The target is an FKBP-type domain of mouse FKBP10, a peptidyl-prolyl cis-trans isomerase.

Target sequence: GDFVRYHYNGTFEDGKKFDSSYDRSTLVAIVVGVGRLITGMDRGLMGMCVNERRRLIVPPHLGYGSIGVAGLIPPDATLYFDVVLLDVW

Starting binder, a 121-residue nanobody: QVQLVESGGGVVQPGRSLRLSCAASGFTFSKTNMGWYRQAPGKQRELVASIRSDGSPTYYADSVKGRFTISRDNSKNTMYLQMNSLKPEDTAVYYCAKVELDGGGLALYVWGQGTQVTVSS

The two are predicted to dock like this:
Amino acid sequence: GDFVRYHYNGTFEDGKKFDSSYDRSTLVAIVVGVGRLITGMDRGLMGMCVNERRRLIVPPHLGYGSIGVAGLIPPDATLYFDVVLLDVW
Amino acid sequence: QVQLVESGGGVVQPGRSLRLSCAASGFTFSKTNMGWYRQAPGKQRELVASIRSDGSPTYYADSVKGRFTISRDNSKNTMYLQMNSLKPEDTAVYYCAKVELDGGGLALYVWGQGTQVTVSS
Repeated sequence: GDFVRYHYNGTFEDGKKFDSSYDRSTLVAIVVGVGRLITGMDRGLMGMCVNERRRLIVPPHLGYGSIGVAGLIPPDATLYFDVVLLDVW
Repeated sequence: QVQLVESGGGVVQPGRSLRLSCAASGFTFSKTNMGWYRQAPGKQRELVASIRSDGSPTYYADSVKGRFTISRDNSKNTMYLQMNSLKPEDTAVYYCAKVELDGGGLALYVWGQGTQVTVSS
């Protein structure tokens, strides 16, 4: 239920980047634990402390599943997120 | 207002070809990755093929590899799907899609209205 602000890098198992908040120069600001993120990210952000860095491994059923994200994430991909939590309110 | 308009669907016999087009407007097409999805009756929508903004294909479903080719013409803001050797199992509504990630995990899909492809004798 906490409001958080964070940066992230998302990569595949081979290290190739699929997305990054740093590339947009914009922090993510969202309420966690309420189903507004893919399940793996929602769970992985809960309990983080300010300035904590965490690496999340998100299997397909906790990520984008079989539908994927056209041009970015193929169906059934395991995703790796490197997250830095900047604020908790 | 982002708009995606599919065309080129129809009824064809097995073994024939169709070429789908997706006309895009309301965003910078040349900087945007794109994809084709399809949905058969009673089934979940599935990614068929995808392509980066630079024209490099990034994905083909196993069921269409070697038969379908995705392409784009950034000067015309148009994406294409060449579908050769069509089979009855390719029968579906085909959607072009623009997808953005937001908030570090949410996918924001923009869909066209779809074009019907029916493969039957």

The site consists mostly of target loops, S66 to P75 and R36 to I38, together with helix residues R24 and Y64 and strand residues Y8, F18, D19, V28 and I30. Numbering is sequential along each chain and follows no antibody scheme. All structures and binding effects here are computed, and none is measured.

## Design 1: position 52

The first replacement is R to H at position 52 in CDR2, where arginine only grazes target G71. One would expect this variant to bind about as tightly as the starting design, which is retained. Histidine makes no lasting contact, suggesting that this position contributes little.

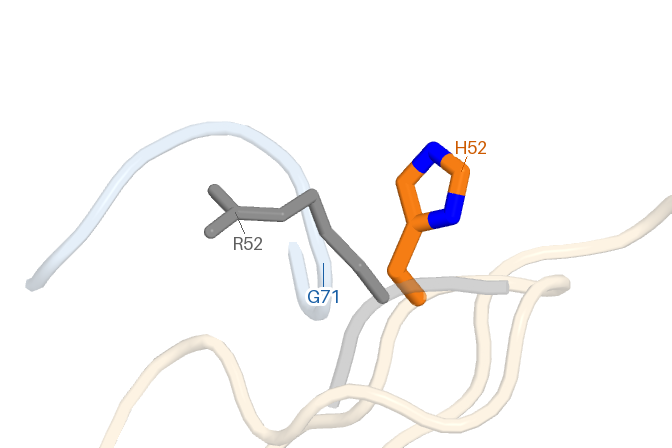
R to H at position 52 near target G71, with the old side chain gray, the new one orange and target residues blue. Only one of the repeated predictions is pictured each time, with dashes for its possible hydrogen bonds; the text goes by what most predictions agree on, which may be fewer bonds.

## Design 2: position 103

G to D at position 103 changes a CDR3 glycine whose backbone hydrogen-bonds to target Y6. The predicted effect is favorable, and this becomes the best design so far. Aspartate gives up that bond and only brushes target R24 and V28, so the contacts do not readily explain the gain.

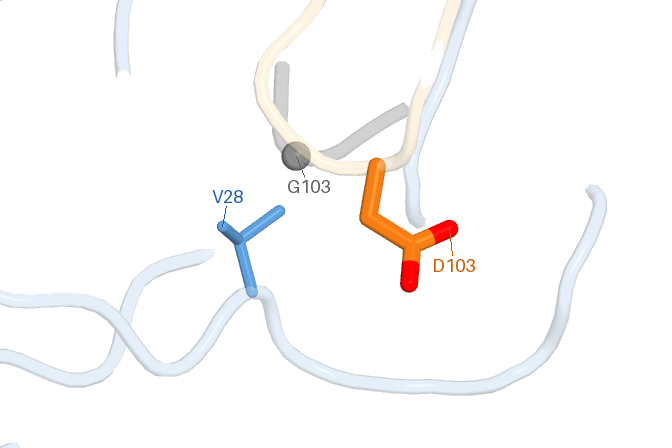
G to D at position 103, with target V28.

## Design 3: positions 101 and 104

This design pairs L to F at position 101 with G to K at position 104, both in CDR3. Leucine packs against target Y64, V69 and L72, while glycine skims I30 and R36 to I38.

The variant is predicted to bind far worse and is dropped. Phenylalanine adds target D19, and lysine rests on V28 and I30. Binder A107 gains a backbone hydrogen bond to target Y64, but binder L106 loses target R36 and I38. Added bulk may shift CDR3, though neither replacement is isolated.

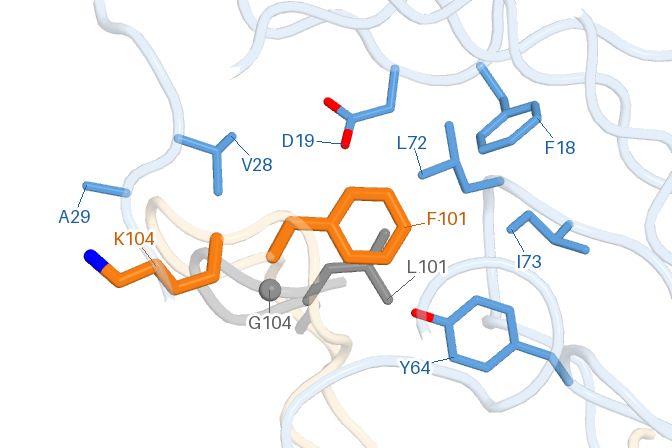
L to F at position 101 and G to K at position 104, with target residues including D19, V28, Y64 and L72.

## Design 4: positions 103 and 104

D to S at position 103 and G to S at position 104 alter residues that lightly touch the target around R24 and I30, respectively. The computed effect on binding is essentially nil, and neither is kept. The backbone at 103 hydrogen-bonds to target R24, while contacts at 104 stay faint. Binder V99 and L101 pick up target A70 and D19, respectively, without evident benefit.

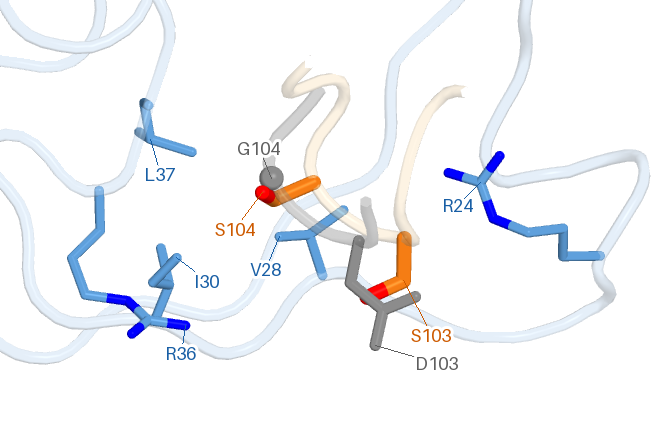
D to S at position 103 and G to S at position 104, with target R24, V28, I30, R36 and L37.

## Design 5: position 101

L to D at position 101 replaces the leucine lying against target Y64, V69 and L72. Judged against the best design so far, the predicted effect is a large reduction in binding, so leucine stays. The variant cannot be placed reliably on the target. Burying a charge among these largely nonpolar residues is probably costly.

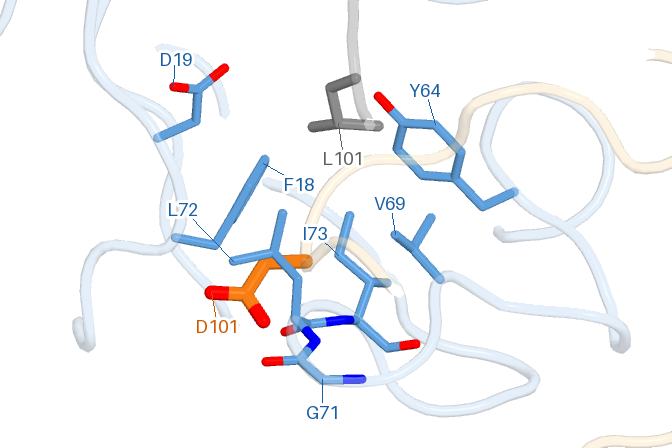
L to D at position 101, overlaid on the earlier design's pose, with target residues including D19, Y64, V69 and L72.

## Design 6: positions 50 and 59

CDR2 receives S to T at position 50 and Y to F at position 59. Serine touches target A70 and hydrogen-bonds to the G71 backbone, while tyrosine lies on target P74 and P75.

The variant is expected to bind far less avidly and is discarded. Its binding geometry is uncertain. Threonine's extra methyl might crowd the target loop, but the pair leaves the cause open.

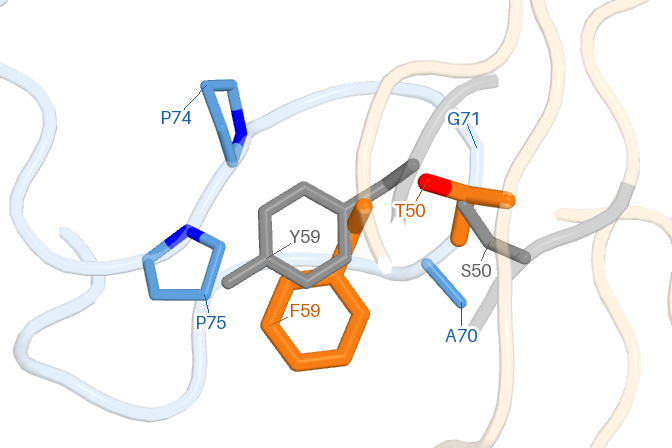
S to T at position 50 and Y to F at position 59, with target A70, G71, P74 and P75.

## Design 7: positions 35 and 109

G to Y at position 35 in CDR1 accompanies Y to I at position 109 in CDR3. Glycine just reaches target A70, while tyrosine packs against target I67 and hydrogen-bonds to the G68 backbone.

One would expect much weaker binding, and both original residues stay. No dependable arrangement emerges. Isoleucine cannot form a side-chain hydrogen bond, and a ring may not fit at 35, so either could be responsible.

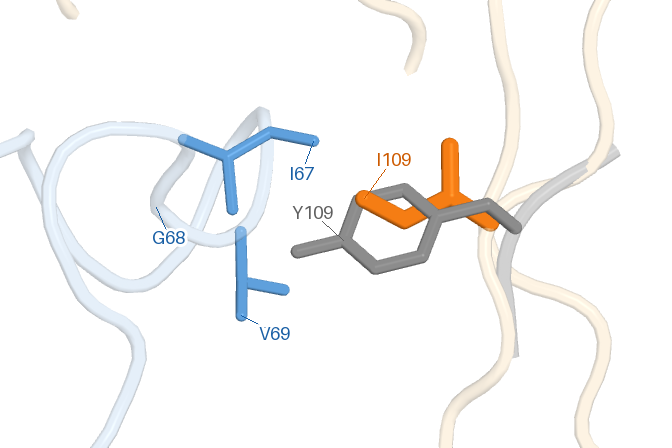
Y to I at position 109, overlaid on the earlier design's pose, with target I67, G68 and V69.

## Design 8: positions 101 and 102

Here L to F at position 101 comes with D to S at position 102. Leucine contacts target Y64, V69 and L72, whereas aspartate has no stable partner.

The prediction is strongly unfavorable, and the pair is dropped. Phenylalanine keeps leucine's partners and serine grazes target R36, but binder L106 loses target I38 and binder W111 loses target I67. A second loss involving phenylalanine suggests that its ring disturbs nearby packing.

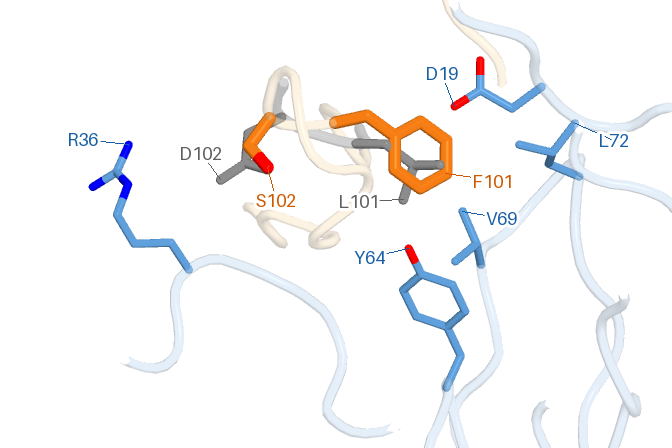
L to F at position 101 and D to S at position 102, with target D19, R36, Y64, V69 and L72.

## Design 9: position 104

G to N at position 104 adds a side chain where glycine skims target I30 and R36 to I38. Modelled binding comes out about the same, so glycine stays. Asparagine leans on target I30, binder L101 reaches target D19, and the backbone of binder D103 hydrogen-bonds to target R24. Position 104 appears to have room to spare.

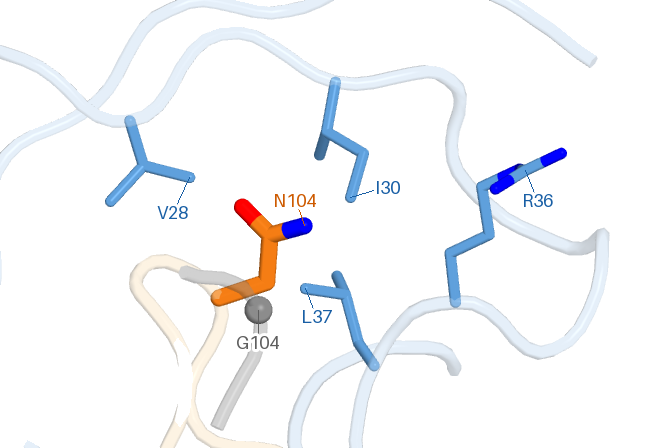
G to N at position 104, with target V28, I30, R36 and L37.

## Design 10: positions 50 and 101

S to H at position 50 joins L to V at position 101. Serine engages target A70 and G71, and leucine engages Y64, V69 and L72.

The computed effect is heavily unfavorable, and neither is kept. The binder's placement is unresolved. Histidine may be too large for its space, valine too short to fill leucine's, or both.

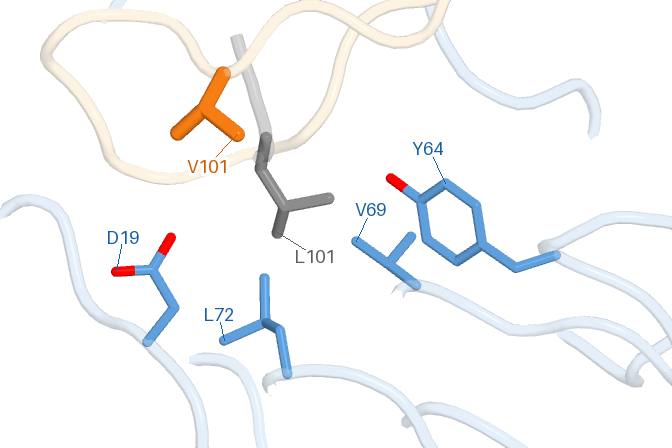
L to V at position 101, with target D19, Y64, V69 and L72.

## Design 11: positions 107 and 108

CDR3 takes A to P at position 107 and L to K at position 108. Alanine rests against target Y64, and leucine has no consistent contact.

The predicted effect is an improvement, and both carry forward. Proline still meets target Y64 and lysine finds no steady partner, so contacts do not explain the gain. Proline may stiffen the loop, or lysine may suit an exposed position better.

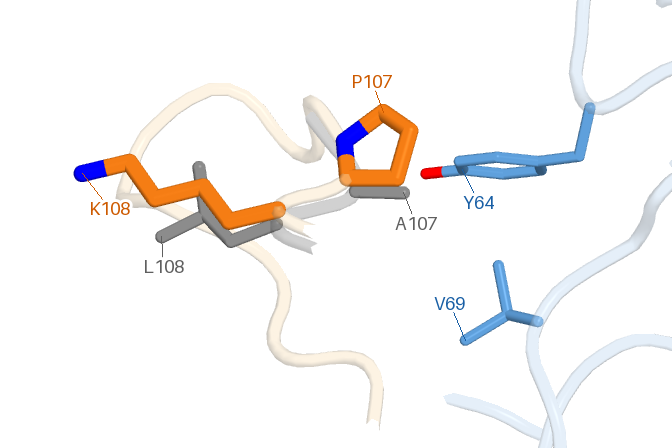
A to P at position 107 and L to K at position 108, with target Y64 and V69.

## Design 12: positions 35 and 109

The replacements are G to P at position 35, which grazes target A70, and Y to F at position 109, which engages target I67 and G68. The variant is predicted to bind far less avidly than the best design so far and is set aside. It yields no trustworthy complex. Proline could distort the backbone, while phenylalanine lacks the hydroxyl for bonding to target G68.

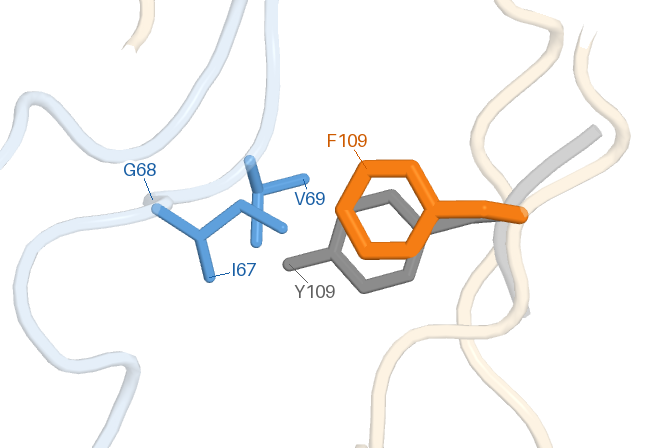
Y to F at position 109, overlaid on the earlier design's pose, with target I67, G68 and V69.

## Design 13: position 109

Y to M at position 109 changes only the tyrosine that meets target I67 and the G68 backbone. One would expect far weaker binding, so tyrosine stays.

Methionine lies against target V69 and A70 instead. Binder Q44, R45 and L101 gain target S66, I67 and R24, respectively, while binder N33 loses target G71 and binder L101 loses target Y64. These widespread changes suggest that tyrosine helps orient the whole nanobody.

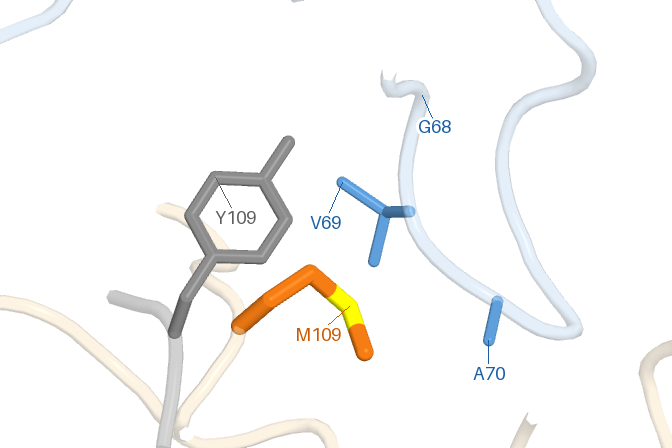
Y to M at position 109, with the old binder overlaid on the new pose beside target G68, V69 and A70.

## Design 14: positions 100 and 101

E to D at position 100 accompanies L to F at position 101. Glutamate has no regular partner, and leucine now touches target Y64 and V69.

The prediction is unfavorable, and neither is adopted. Aspartate also lacks a partner, while phenylalanine adds target L72. The contacts do not explain the loss, but phenylalanine at 101 is now common to three poorer designs, making it the likelier cause.

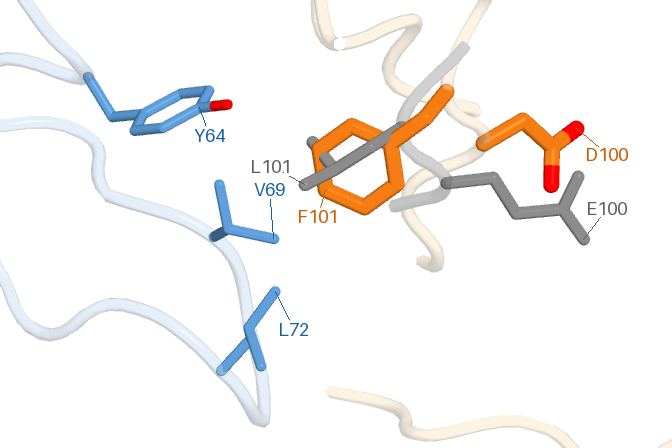
E to D at position 100 and L to F at position 101, with target Y64, V69 and L72.

## Design 15: positions 33 and 106

This design combines N to G at position 33 in CDR1 with L to Q at position 106 in CDR3. Asparagine touches target G71 and hydrogen-bonds to its backbone, while leucine covers target R36 to I38.

The variant is modelled to bind worse and is dropped. Glycine only brushes target A70 and G71. Glutamine hydrogen-bonds to the backbone of target G35 and L37 and touches I38, and binder G104 gains a backbone bond to target I38. These bonds may not repay the loss of asparagine's grip or leucine's nonpolar surface.

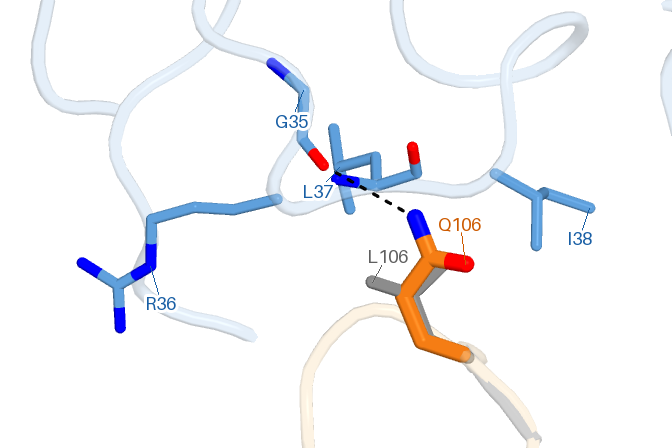
L to Q at position 106, with target G35, R36, L37 and I38.

## Design 16: positions 101 and 107

L to K at position 101 and P to I at position 107 alter two residues touching target Y64, with leucine also meeting V69. The computed effect is strongly unfavorable, and both are discarded. No clear binding mode emerges. A charge at 101 may again be poorly accommodated, though isoleucine could contribute.

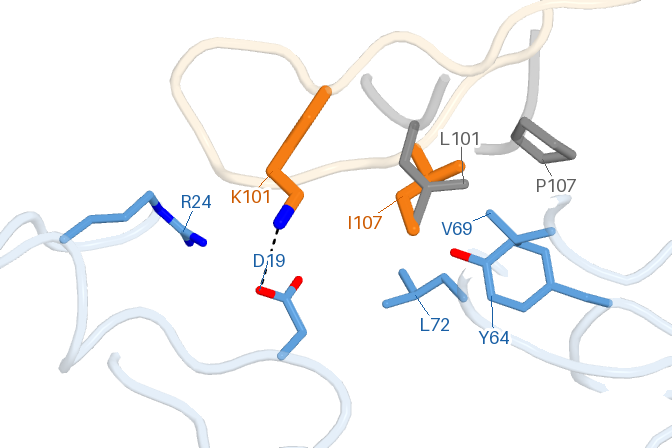
L to K at position 101 and P to I at position 107, with target D19, R24, Y64, V69 and L72.

## Design 17: positions 59 and 104

Y to F at position 59 is paired with G to K at position 104. Tyrosine lies on target P74 and P75, and glycine skims I30 and R36 to I38.

The predicted effect is an improvement, making this the best design so far. Phenylalanine keeps both prolines, and lysine packs against target V28 and I30, plausibly through its hydrocarbon stem. Binder V99 gains target A70 and binder L101 gains target F18 and D19, while binder L106 loses target R36. In hindsight, the losses in designs 3 and 6 probably stem from binder F101 and T50.

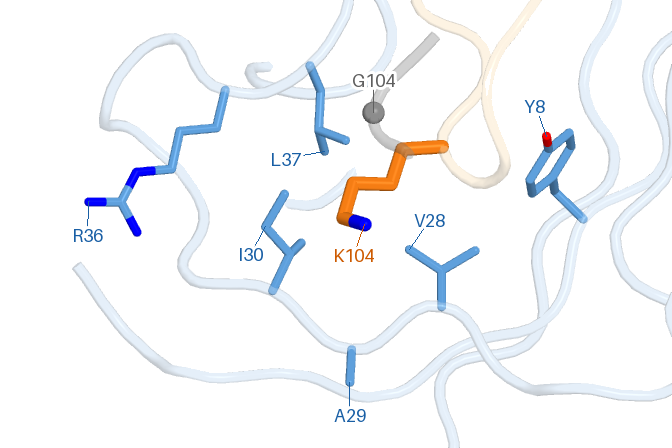
G to K at position 104, with target Y8, V28, A29, I30, R36 and L37.

## Design 18: positions 59 and 107

F to Y at position 59 and P to A at position 107 restore two starting residues. Phenylalanine contacts target P74 and P75, and proline contacts Y64.

The variant is expected to bind about as well as the best design so far, which stands. Both positions keep their partners. This hints that the lysines at 104 and 108 account for more of the earlier gains, although neither is tested alone.

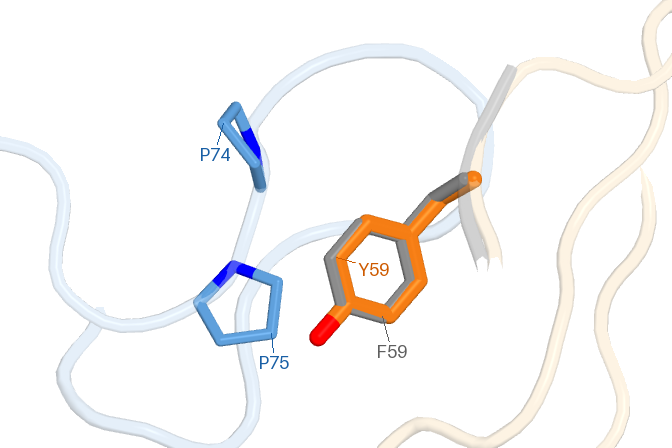
F to Y at position 59, with target P74 and P75.

## The final design

Design 17 is the best overall, with a confidently modelled interface and far better predicted binding than the start. It carries Y to F at position 59, G to D at 103, G to K at 104, A to P at 107 and L to K at 108.

Final sequence: QVQLVESGGGVVQPGRSLRLSCAASGFTFSKTNMGWYRQAPGKQRELVASIRSDGSPTFYADSVKGRFTISRDNSKNTMYLQMNSLKPEDTAVYYCAKVELDDKGLPKYVWGQGTQVTVSS

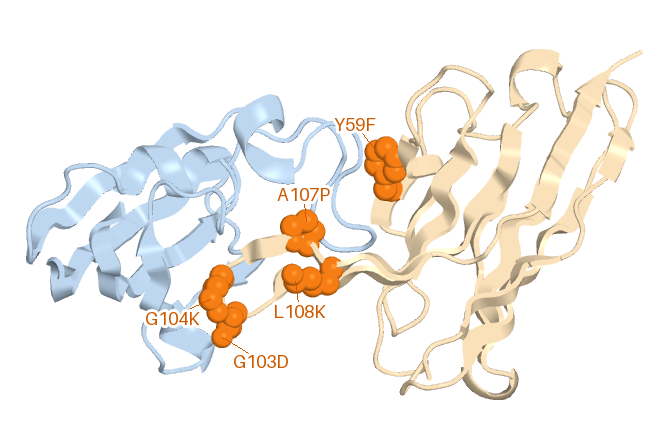
The final complex, with the target pale blue, the binder pale orange and side chains that differ from the start as orange spheres.

The predictions favor a binder that grips the backbone of the target's I67 to G71 loop with hydrogen-bonding side chains, here binder N33, Y37, S50 and Y109. The evidence is clearest for tyrosine at 109. Binder L47, V99 and W111 add nonpolar packing, though, like Y37, they are never varied.

They also favor leucine at 101 against target Y64, V69 and L72, and support keeping leucine at 106 against target L37 and I38. Either tyrosine or phenylalanine serves at 59, and alanine or proline at 107. The room for improvement appears to lie in CDR3, with aspartate or serine at 103, a long side chain such as lysine at 104 reaching target V28 and I30, and possibly lysine at 108.

The predictions argue against charge or a change of size at 101, and against giving up the tyrosine at 109. Enlarging binder G35 or S50 and removing the side chain of binder N33 also look risky, though that evidence comes only from paired replacements.